# Side-chain changes in a minibinder against the sensor kinase SsrB

The starting design was a 92-residue helical minibinder that lay with its first helix across the target, the two-component sensor kinase SsrB from Myroides (possibly a single domain of it). All structures and outcomes described here were computed, and none was measured.

Target sequence: MVHIAILEEKELVRLGIKTIAEQVAQEEIVWYDLQTVQDIRMFLKKNSSGYVFFNPTTYQLLQQVDVIYELKNTYERSIWVMWLEELPEIWLKKMLHMKSVHGFNLLQQKDSLQEIKKGLTTVWRRENYIAACVQEVFNSYKTTAFKVDQILTNAEREILKEIATGKMTKEIAADRNISIHTVITHRKNIFKKLEVNSVHDATRYAIRAGIITVNDYYI

Starting binder sequence: GEEEREFEIQDAIDSFQARMPLAIWKVHHKYMPGEELTPEQKDALSKLESKFTKRFAKILKKVPPEEFSKKMNEFVKQFEDTVEFYFEKLNQ

Modelled complex:
Amino acid sequence: MVHIAILEEKELVRLGIKTIAEQVAQEEIVWYDLQTVQDIRMFLKKNSSGYVFFNPTTYQLLQQVDVIYELKNTYERSIWVMWLEELPEIWLKKMLHMKSVHGFNLLQQKDSLQEIKKGLTTVWRRENYIAACVQEVFNSYKTTAFKVDQILTNAEREILKEIATGKMTKEIAADRNISIHTVITHRKNIFKKLEVNSVHDATRYAIRAGIITVNDYYI
Amino acid sequence: GEEEREFEIQDAIDSFQARMPLAIWKVHHKYMPGEELTPEQKDALSKLESKFTKRFAKILKKVPPEEFSKKMNEFVKQFEDTVEFYFEKLNQ
């Protein structure tokens, strides 16, 4: 008998997930329809090796990324399955920061039924599953960050960050105690190395590469 | 002289052009986390950026360089508010 918590607000999607999971399961499933991270904590206290199926965009779970990681780390034998249309950026950045996607199984709702069943079969074997299209997103993100590390010096990376946050040349020069001419030279070299022609495009590049994060500070 | 002022104007425009994609990214993350923008939404935001850049550049020609930072912060706030309104309407 397998105990599975499910957090999905849309009833039809929830029933679909249950039906597909039961079609490939080799044991009877006891379902727990949950709504909050506190519900998950209570479930895991009683079912420390249980499964947690969740849609990260429902029940305000996007605000609970750190709590979910805490629960996963506390209940190391628990199995976590995300039911995705697209991986939310906050989850992508958290997983890249942790430098690991291990312990989260990532199913794509847009995959064929056969591919979804294959993914669930992998999960039943307690093997990690990541849908190909989601893996492509991770690979693309890592490639961009790796390229920046290969072609920019540490000083250039820091100056790119300051440019991308909207500091003017004279502000950068003052903050770094260097000449305006030196900042202009660094900017020229950075733009050449990144193959961009404008501050606008350099900023978008820096966002994509993870050099800057969205925050409340504007300079 | 004239060359120094032209440099300061361009430098302020460049700074503004960094702050616009940051503002869009911040507001996008707030209202549509995990969702990509459609081509129509990207086009609308690009046109908004162009419109605000032209307005900002026009104001910089009328004020002394000492006021550039103040004007930029005002325009960034106006731009962010406009972007926020745009995203609010998409979610209704």
């Amino acid at each position: 008998m397998v105990h599975i918590a499910i957090l999905e607000e849309k009833e039809l999607v929830r029933l679909g997930i249950k039906t597909i999971a039961e079609q490939v399961a080799q044991e009877e499933i006891v379902w727990y329809d949950l709504q909050t991270v506190q519900d998950i904590r209570m479930f895991l206290k009683k079912n420390s090796s249980g499964y947690v199926f969740f849609n990260p965009t429902t029940y305000q779970l996007l605000q609970q990324v750190d709590v979910i990681y805490e629960l996963k780390n506390t209940y190391e034998r628990s199995i976590w399955v995300m039911w995705l249309e697209e991986l939310p950026e906050i989850w992508l950045k958290k997983m890249l920061h942790m430098k690991s996607v291990h312990g989260f199984n990532l199913l794509q709702q847009k995959d064929s039924l056969q591919e979804i069943k294959k993914g669930l079969t992998t999960v039943w074997r307690r093997e990690n599953y990541i849908a190909a299209c989601v893996q492509e997103v991770f690979n693309s993100y890592k490639t961009t960050a790796f390229k920046v590390d290969q072609i920019l010096t540490n000083a250039e990376r820091e100056i790119l960050k300051e440019i991308a946050t909207g500091k003017m040349t004279k502000e950068i020069a003052a903050d770094r105690n260097i000449s305006i001419h030196t900042v202009i030279t660094h900017r020229k070299n950075i733009f050449k190395k990144l193959e961009v022609n404008s501050v606008h495009d350099a900023t978008r590049y820096a966002i994509r590469a993870g050099i800057i994060t969205v925050n409340d500070y504007y300079i | 002289g004239e060359e120094e002022r032209e440099f300061e104007i361009q430098d302020a425009i460049d700074s503004f052009q960094a702050r616009m994609p940051l503002a869009i990214w911040k507001v996008h993350h707030k209202y549509m986390p995990g969702e990509e923008l459609t081509p129509e939404q990207k086009d609308a935001l690009s046109k908004l950026e162009s419109k605000f850049t032209k307005r900002f550049a026009k104001i910089l020609k009328k004020v002394p360089p000492e006021e550039f930072s103040k004007k930029m912060n005002e325009f960034v706030k106006q731009f962010e508010d406009t972007v926020e309104f745009y995203f609010e309407k998409l979610n209704q």

Early in helix 1, binder D11 hydrogen-bonded to target T169 and binder D14 formed a salt bridge with target R187. Further along, binder A18, P21, L22 and W25 covered a surface that included target A164, T203, I207 and V214. From helix 2, binder E49 hydrogen-bonded to target H200, while M72 in helix 3 rested against target M168.

Each design was compared with the template, meaning the best design up to that point. All changes refer to binder positions.

## Helix 1 and its flanking contacts

Design 1 combined F7M, E36N and E49R, and ranked lower than the starting design. In helix 1, F7 had lain against target T169, I180 and I184, whereas methionine only grazed I184. N36, in a loop, made new hydrogen bonds to target E86 and the backbone of L87 and E89, and R49 kept the bond to H200. However, the binder shifted, pulling its P21 off target H200 and T203 and its L22 off I207. The lost packing may have outweighed the polar gains.

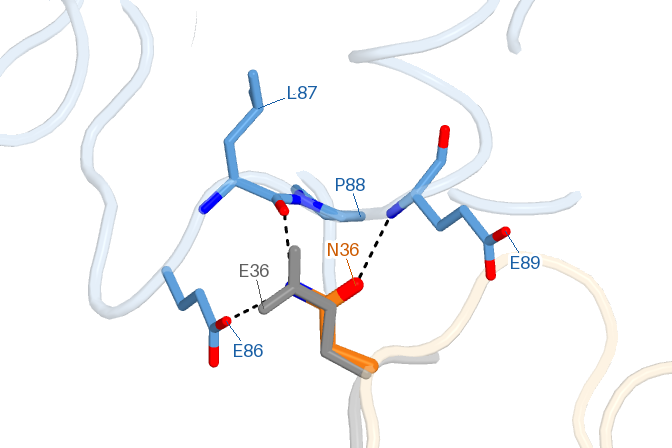
E36N beside target E86, L87, P88 and E89, with the old binder laid onto the new pose; in close-ups the old side chain is gray, the new one orange and the target's residues blue. Here and below, any dashes link polar atoms that lie close in one sampled model; the discussion ignores those that don't recur across predictions.

Design 2, with Q17S and R19K in the middle of helix 1, was more likely to bind, by the model, and became the template. Serine touched target V199 and H200 only lightly, much as glutamine had touched H200, and lysine lay against G166 as arginine had. Binder A18 gained packing on target T203. Smaller neighbors may have let it settle closer, but neither change was tested alone.

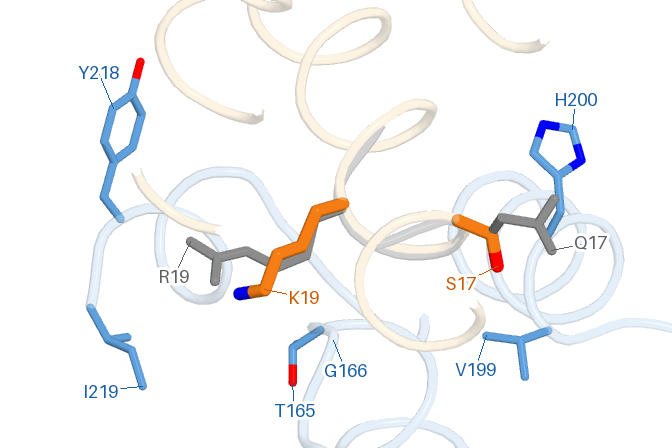
R19K and Q17S, with target G166, V199 and H200 among the residues drawn.

In design 3, E4A was predicted to be tolerated, with no gain to justify a new template. Neither glutamate nor alanine held a steady target contact from this position at the start of helix 1.

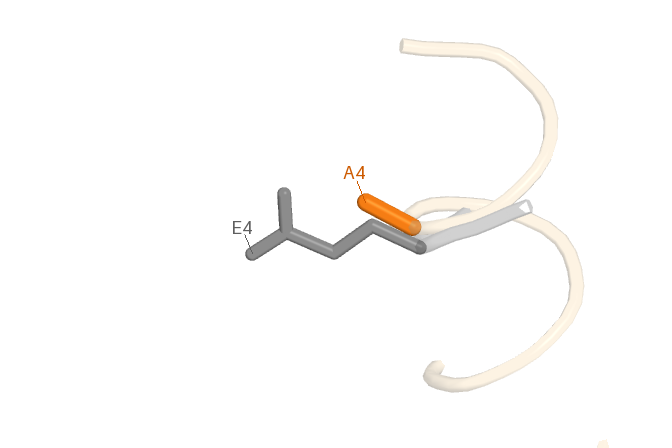
E4A, with the old binder laid onto the new pose and no target residue near enough to be drawn.

Design 4 paired E4H with E8D and ranked level with the template, which was kept. Histidine also found no lasting partner, and D8 merely brushed target K170, where E8 had made no steady contact. This end of the helix appeared to contribute little.

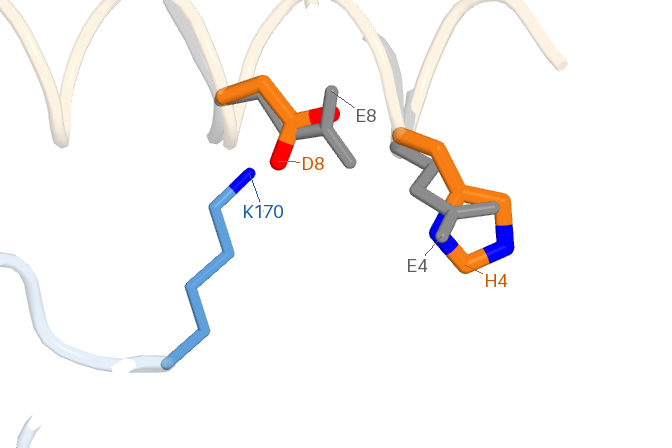
E8D and E4H, shown with target K170 and the old binder laid onto the new pose.

P21L, the sole change in design 5, was predicted to be advantageous and was carried forward. Proline had packed against target H200 and T203. Leucine kept both and extended to R204 and I207, while binder S17 came to rest against H200. The gain probably reflected better nonpolar coverage of this target helix. Replacing proline also restores a backbone amide hydrogen, which may have steadied the binder's own helix.

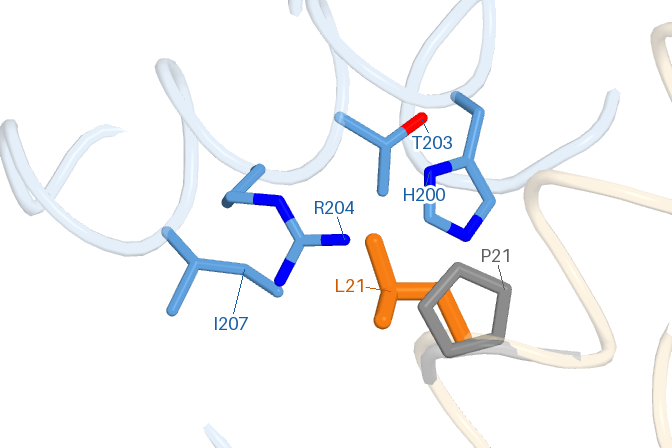
P21L against target H200, T203, R204 and I207, with the old binder laid onto the new pose.

## Around target M168, T169 and R187

Design 6 introduced D11L, A12I and E49Q and ranked far lower, so it was discarded. D11 had hydrogen-bonded to the side chain and backbone of target T169 and, in this template, formed a salt bridge with R187. Leucine can do neither and only packed against T169. I12 made fuller contact with target M168 than alanine had, but Q49 lost the hydrogen bond to H200, and binder S15 lost its bond to the G166 backbone. Stripping away these polar interactions was the likely cause, although the changes shared the blame.

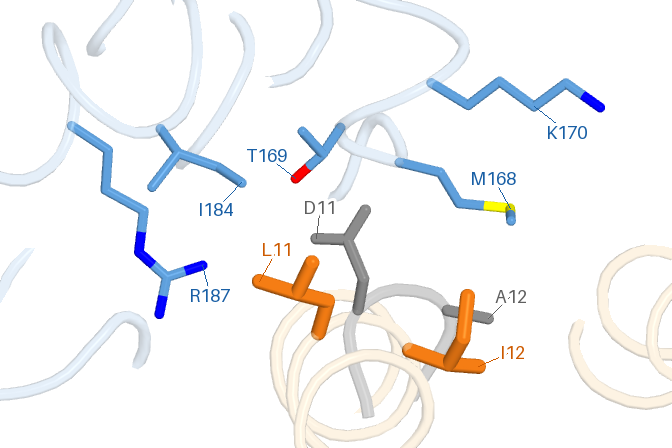
D11L and A12I beside target M168, T169, K170, I184 and R187.

The helix 3 changes of design 7, M72I and E80H, left the ranking about the same and were not adopted. Isoleucine took over methionine's contact with target M168. Histidine packed against target Y217, which glutamate had scarcely reached, while binder S17 lost its packing on H200.

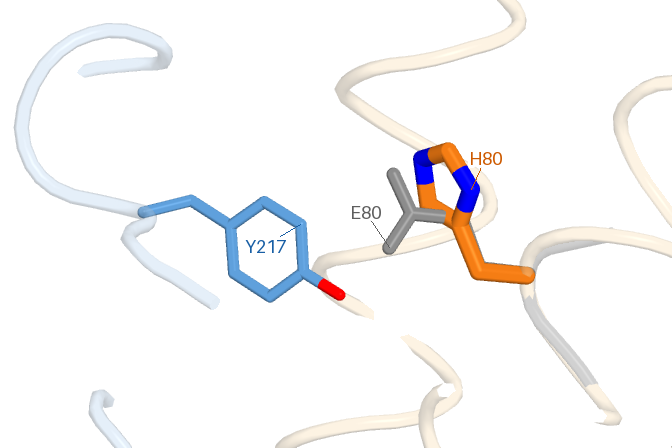
E80H next to target Y217, with the old binder laid onto the new pose.

F7W and E80D together, in design 8, were predicted to be tolerated, and the template stood. Tryptophan covered target T169 and I184 just as phenylalanine had. D80 traded a faint contact with target Y217 for an equally faint one with I219, and binder S17 again lost its packing on H200.

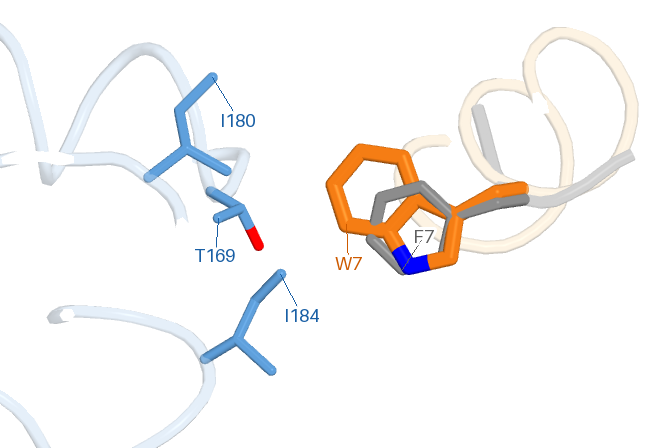
F7W beside target T169, I180 and I184.

With D11N alone, design 9 was less likely to bind, by the model, and was set aside. Asparagine preserved the packing on target M168 and T169 and the hydrogen bonds to T169, but the salt bridge to R187 disappeared. Because the two side chains are nearly the same shape, this comparison pointed to the negative charge itself as valuable.

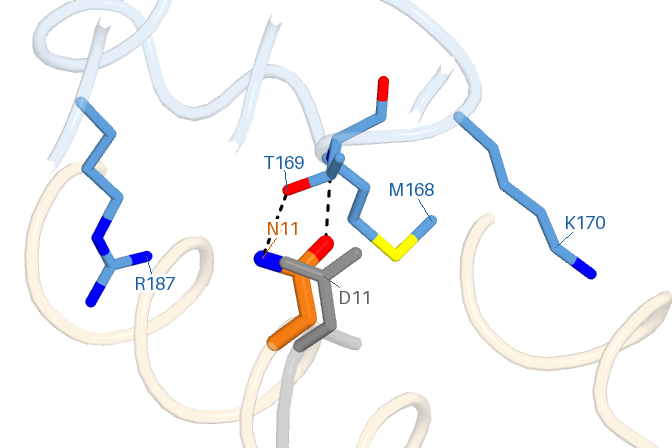
D11N among target M168, T169, K170 and R187.

## From target G166 to Y217

Design 10 carried K19L and L21F, a pair predicted to be severely damaging and not retained. L19 still lay against target G166, and F21 reached the same residues as leucine: H200, T203, R204 and I207. Binder S15 gained a bond to the target K167 backbone, while binder S17 and W25 lost packing on H200 and I212, respectively. These modest differences did not explain so large a drop. A rigid ring may have fitted poorly at position 21, or losing the lysine may have mattered.

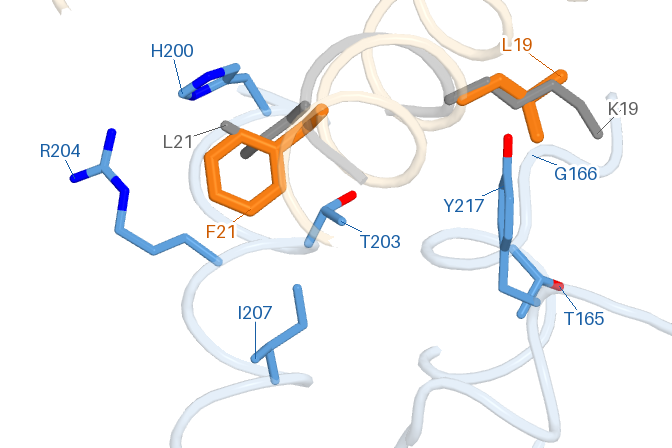
L21F and K19L, with target G166, H200, T203, R204 and I207 among the residues drawn.

Design 11 combined K26Y, late in helix 1, with M72I and E80H. It ranked higher, and all three changes entered the template. Tyrosine replaced lysine against target Y217, and I72 maintained the contact with M168. Unlike glutamate, H80 hydrogen-bonded to Y217 and packed against both Y217 and I219. Since design 7 differed only in lacking K26Y, the tyrosine made the difference in this background, perhaps by offering Y217 an aromatic partner and positioning it for H80. Binder S17 lost its packing on H200 here too, suggesting that this contact was dispensable.

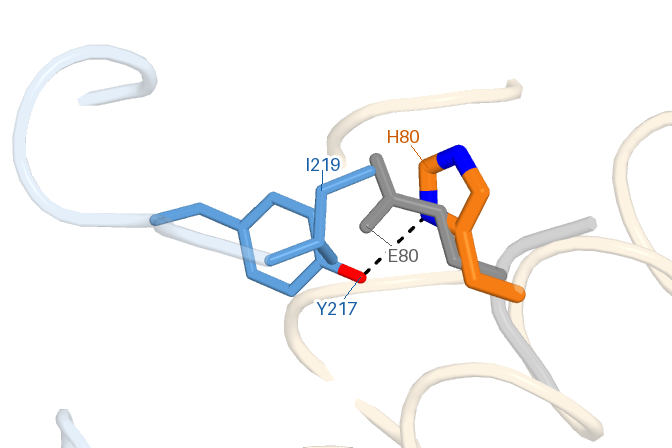
E80H beside target Y217 and I219.

D14E made no appreciable difference to the ranking of design 12 and was not kept. The longer glutamate reproduced aspartate's salt bridge with target R187 and its packing on V199, so either acid appeared to suit the site.

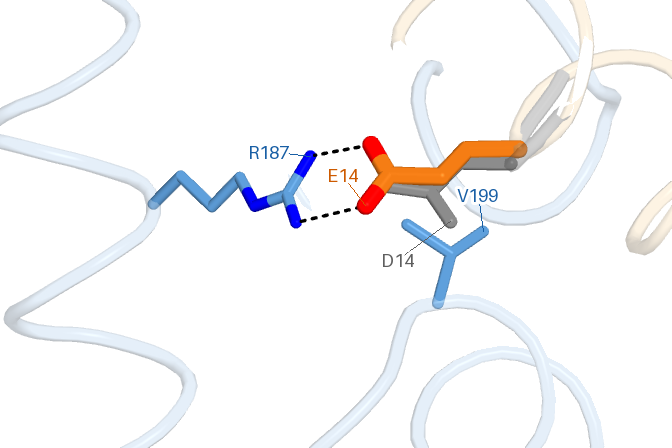
D14E next to target R187 and V199.

Design 13, bearing A18V, Y26I and E49N, ranked below the template and was dropped. Valine added target G166 and V199 to alanine's contacts with A164 and T203, and I26 reached Y218 as well as Y217. The shorter N49, however, lost steady contact with target H200. Binder L22 also left I207, and binder H80 lost its hydrogen bond to Y217. Extra bulk at position 18 may have disturbed the fit, but its effect could not be separated from the others.

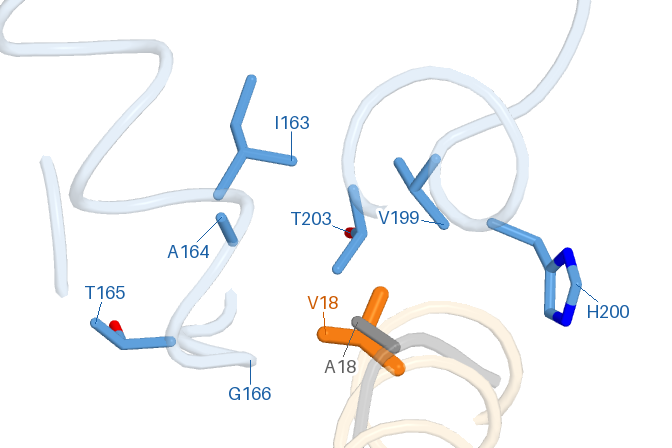
A18V surrounded by target residues including A164, G166, V199 and T203.

## The H200 and I184 surfaces

L21H and P33N, in design 14, were predicted to be damaging and were not adopted. Histidine hydrogen-bonded to target H200 but gave up leucine's contact with I207. Binder E49 lost its own bond to H200, and binder A18 came off T203. In the loop, N33 packed against target L62, where proline had only grazed Q63. The new polar contact at position 21 seemed a poor exchange, though P33N may have contributed.

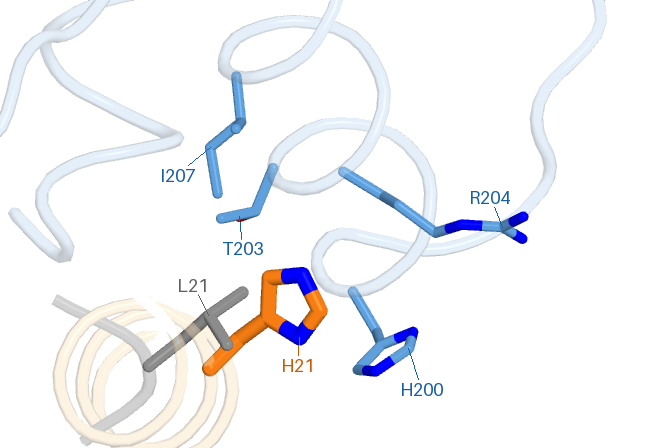
L21H against target H200, T203, R204 and I207.

Design 15 contained only L21K and was less likely to bind, by the model, leaving the template unchanged. Lysine likewise bonded to target H200 while binder E49 lost that bond, and it lacked leucine's packing on R204 and I207. New contacts between binder W25 and target E89 did not compensate. This supported a preference for nonpolar packing at position 21.

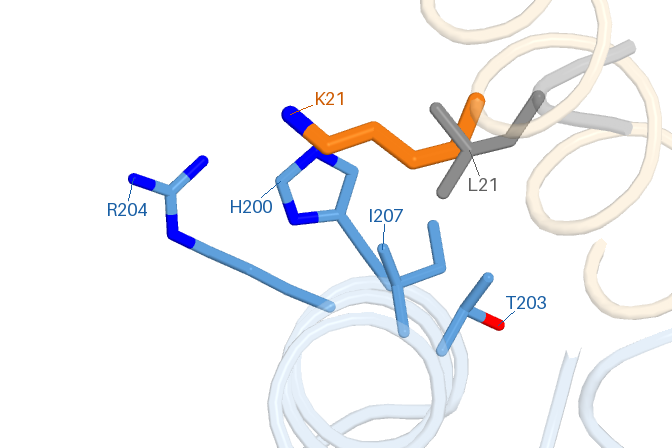
L21K beside target H200, T203, R204 and I207.

In design 16, F7W by itself ranked on a par with the template and was not taken up. As in design 8, the larger ring covered the same target residues, T169 and I184, without evident benefit.

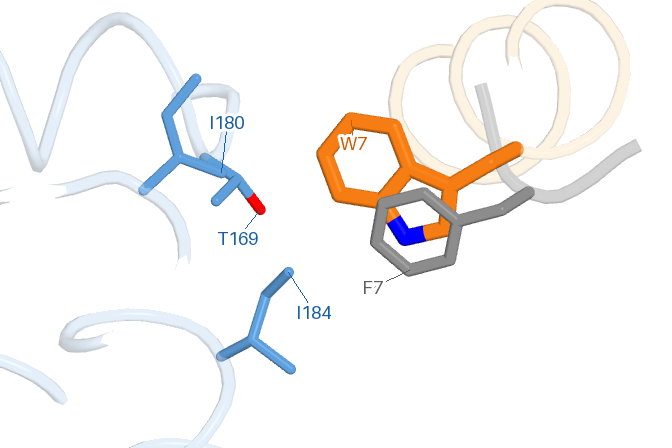
F7W next to target T169, I180 and I184.

## What the target favored

Design 11 was the best overall, carrying Q17S, R19K, P21L, K26Y, M72I and E80H. It ranked far higher than the starting design, and its interface was predicted with confidence.

Final binder sequence: GEEEREFEIQDAIDSFSAKMLLAIWYVHHKYMPGEELTPEQKDALSKLESKFTKRFAKILKKVPPEEFSKKINEFVKQFHDTVEFYFEKLNQ

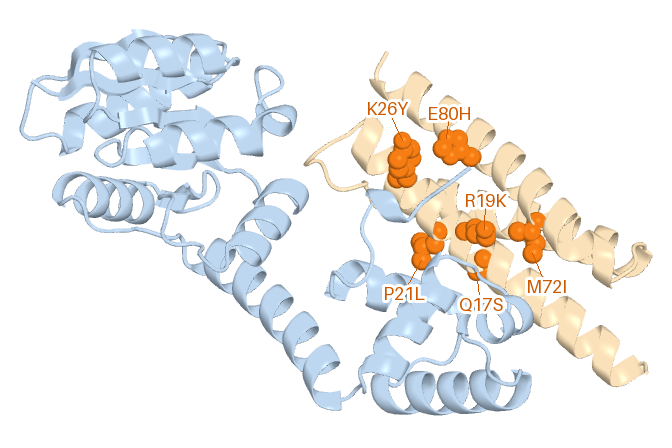
The whole final complex, with the target in pale blue, the binder in pale orange and side chains that differ from the start as orange spheres.

The predictions favored an interface carried by helix 1, with an acidic patch followed by a nonpolar stretch. Aspartate at binder position 11 engaged target T169 and R187, and either acid served at position 14. Leucine was preferred at position 21, spanning target H200 to I207, alongside binder A18, L22 and W25. Tyrosine at position 26, accompanied by histidine at 80, suited target Y217. Position 7 accepted phenylalanine or tryptophan, position 72 methionine or isoleucine, and positions 4 and 8 were indifferent to the changes tried.

The predictions argued most directly against removing the charge at position 11 or placing lysine at 21. Evidence from combined changes also counseled caution with histidine or phenylalanine at 21, leucine at 19, added bulk at 18, and replacement of E49, the binder's hydrogen-bond partner for target H200.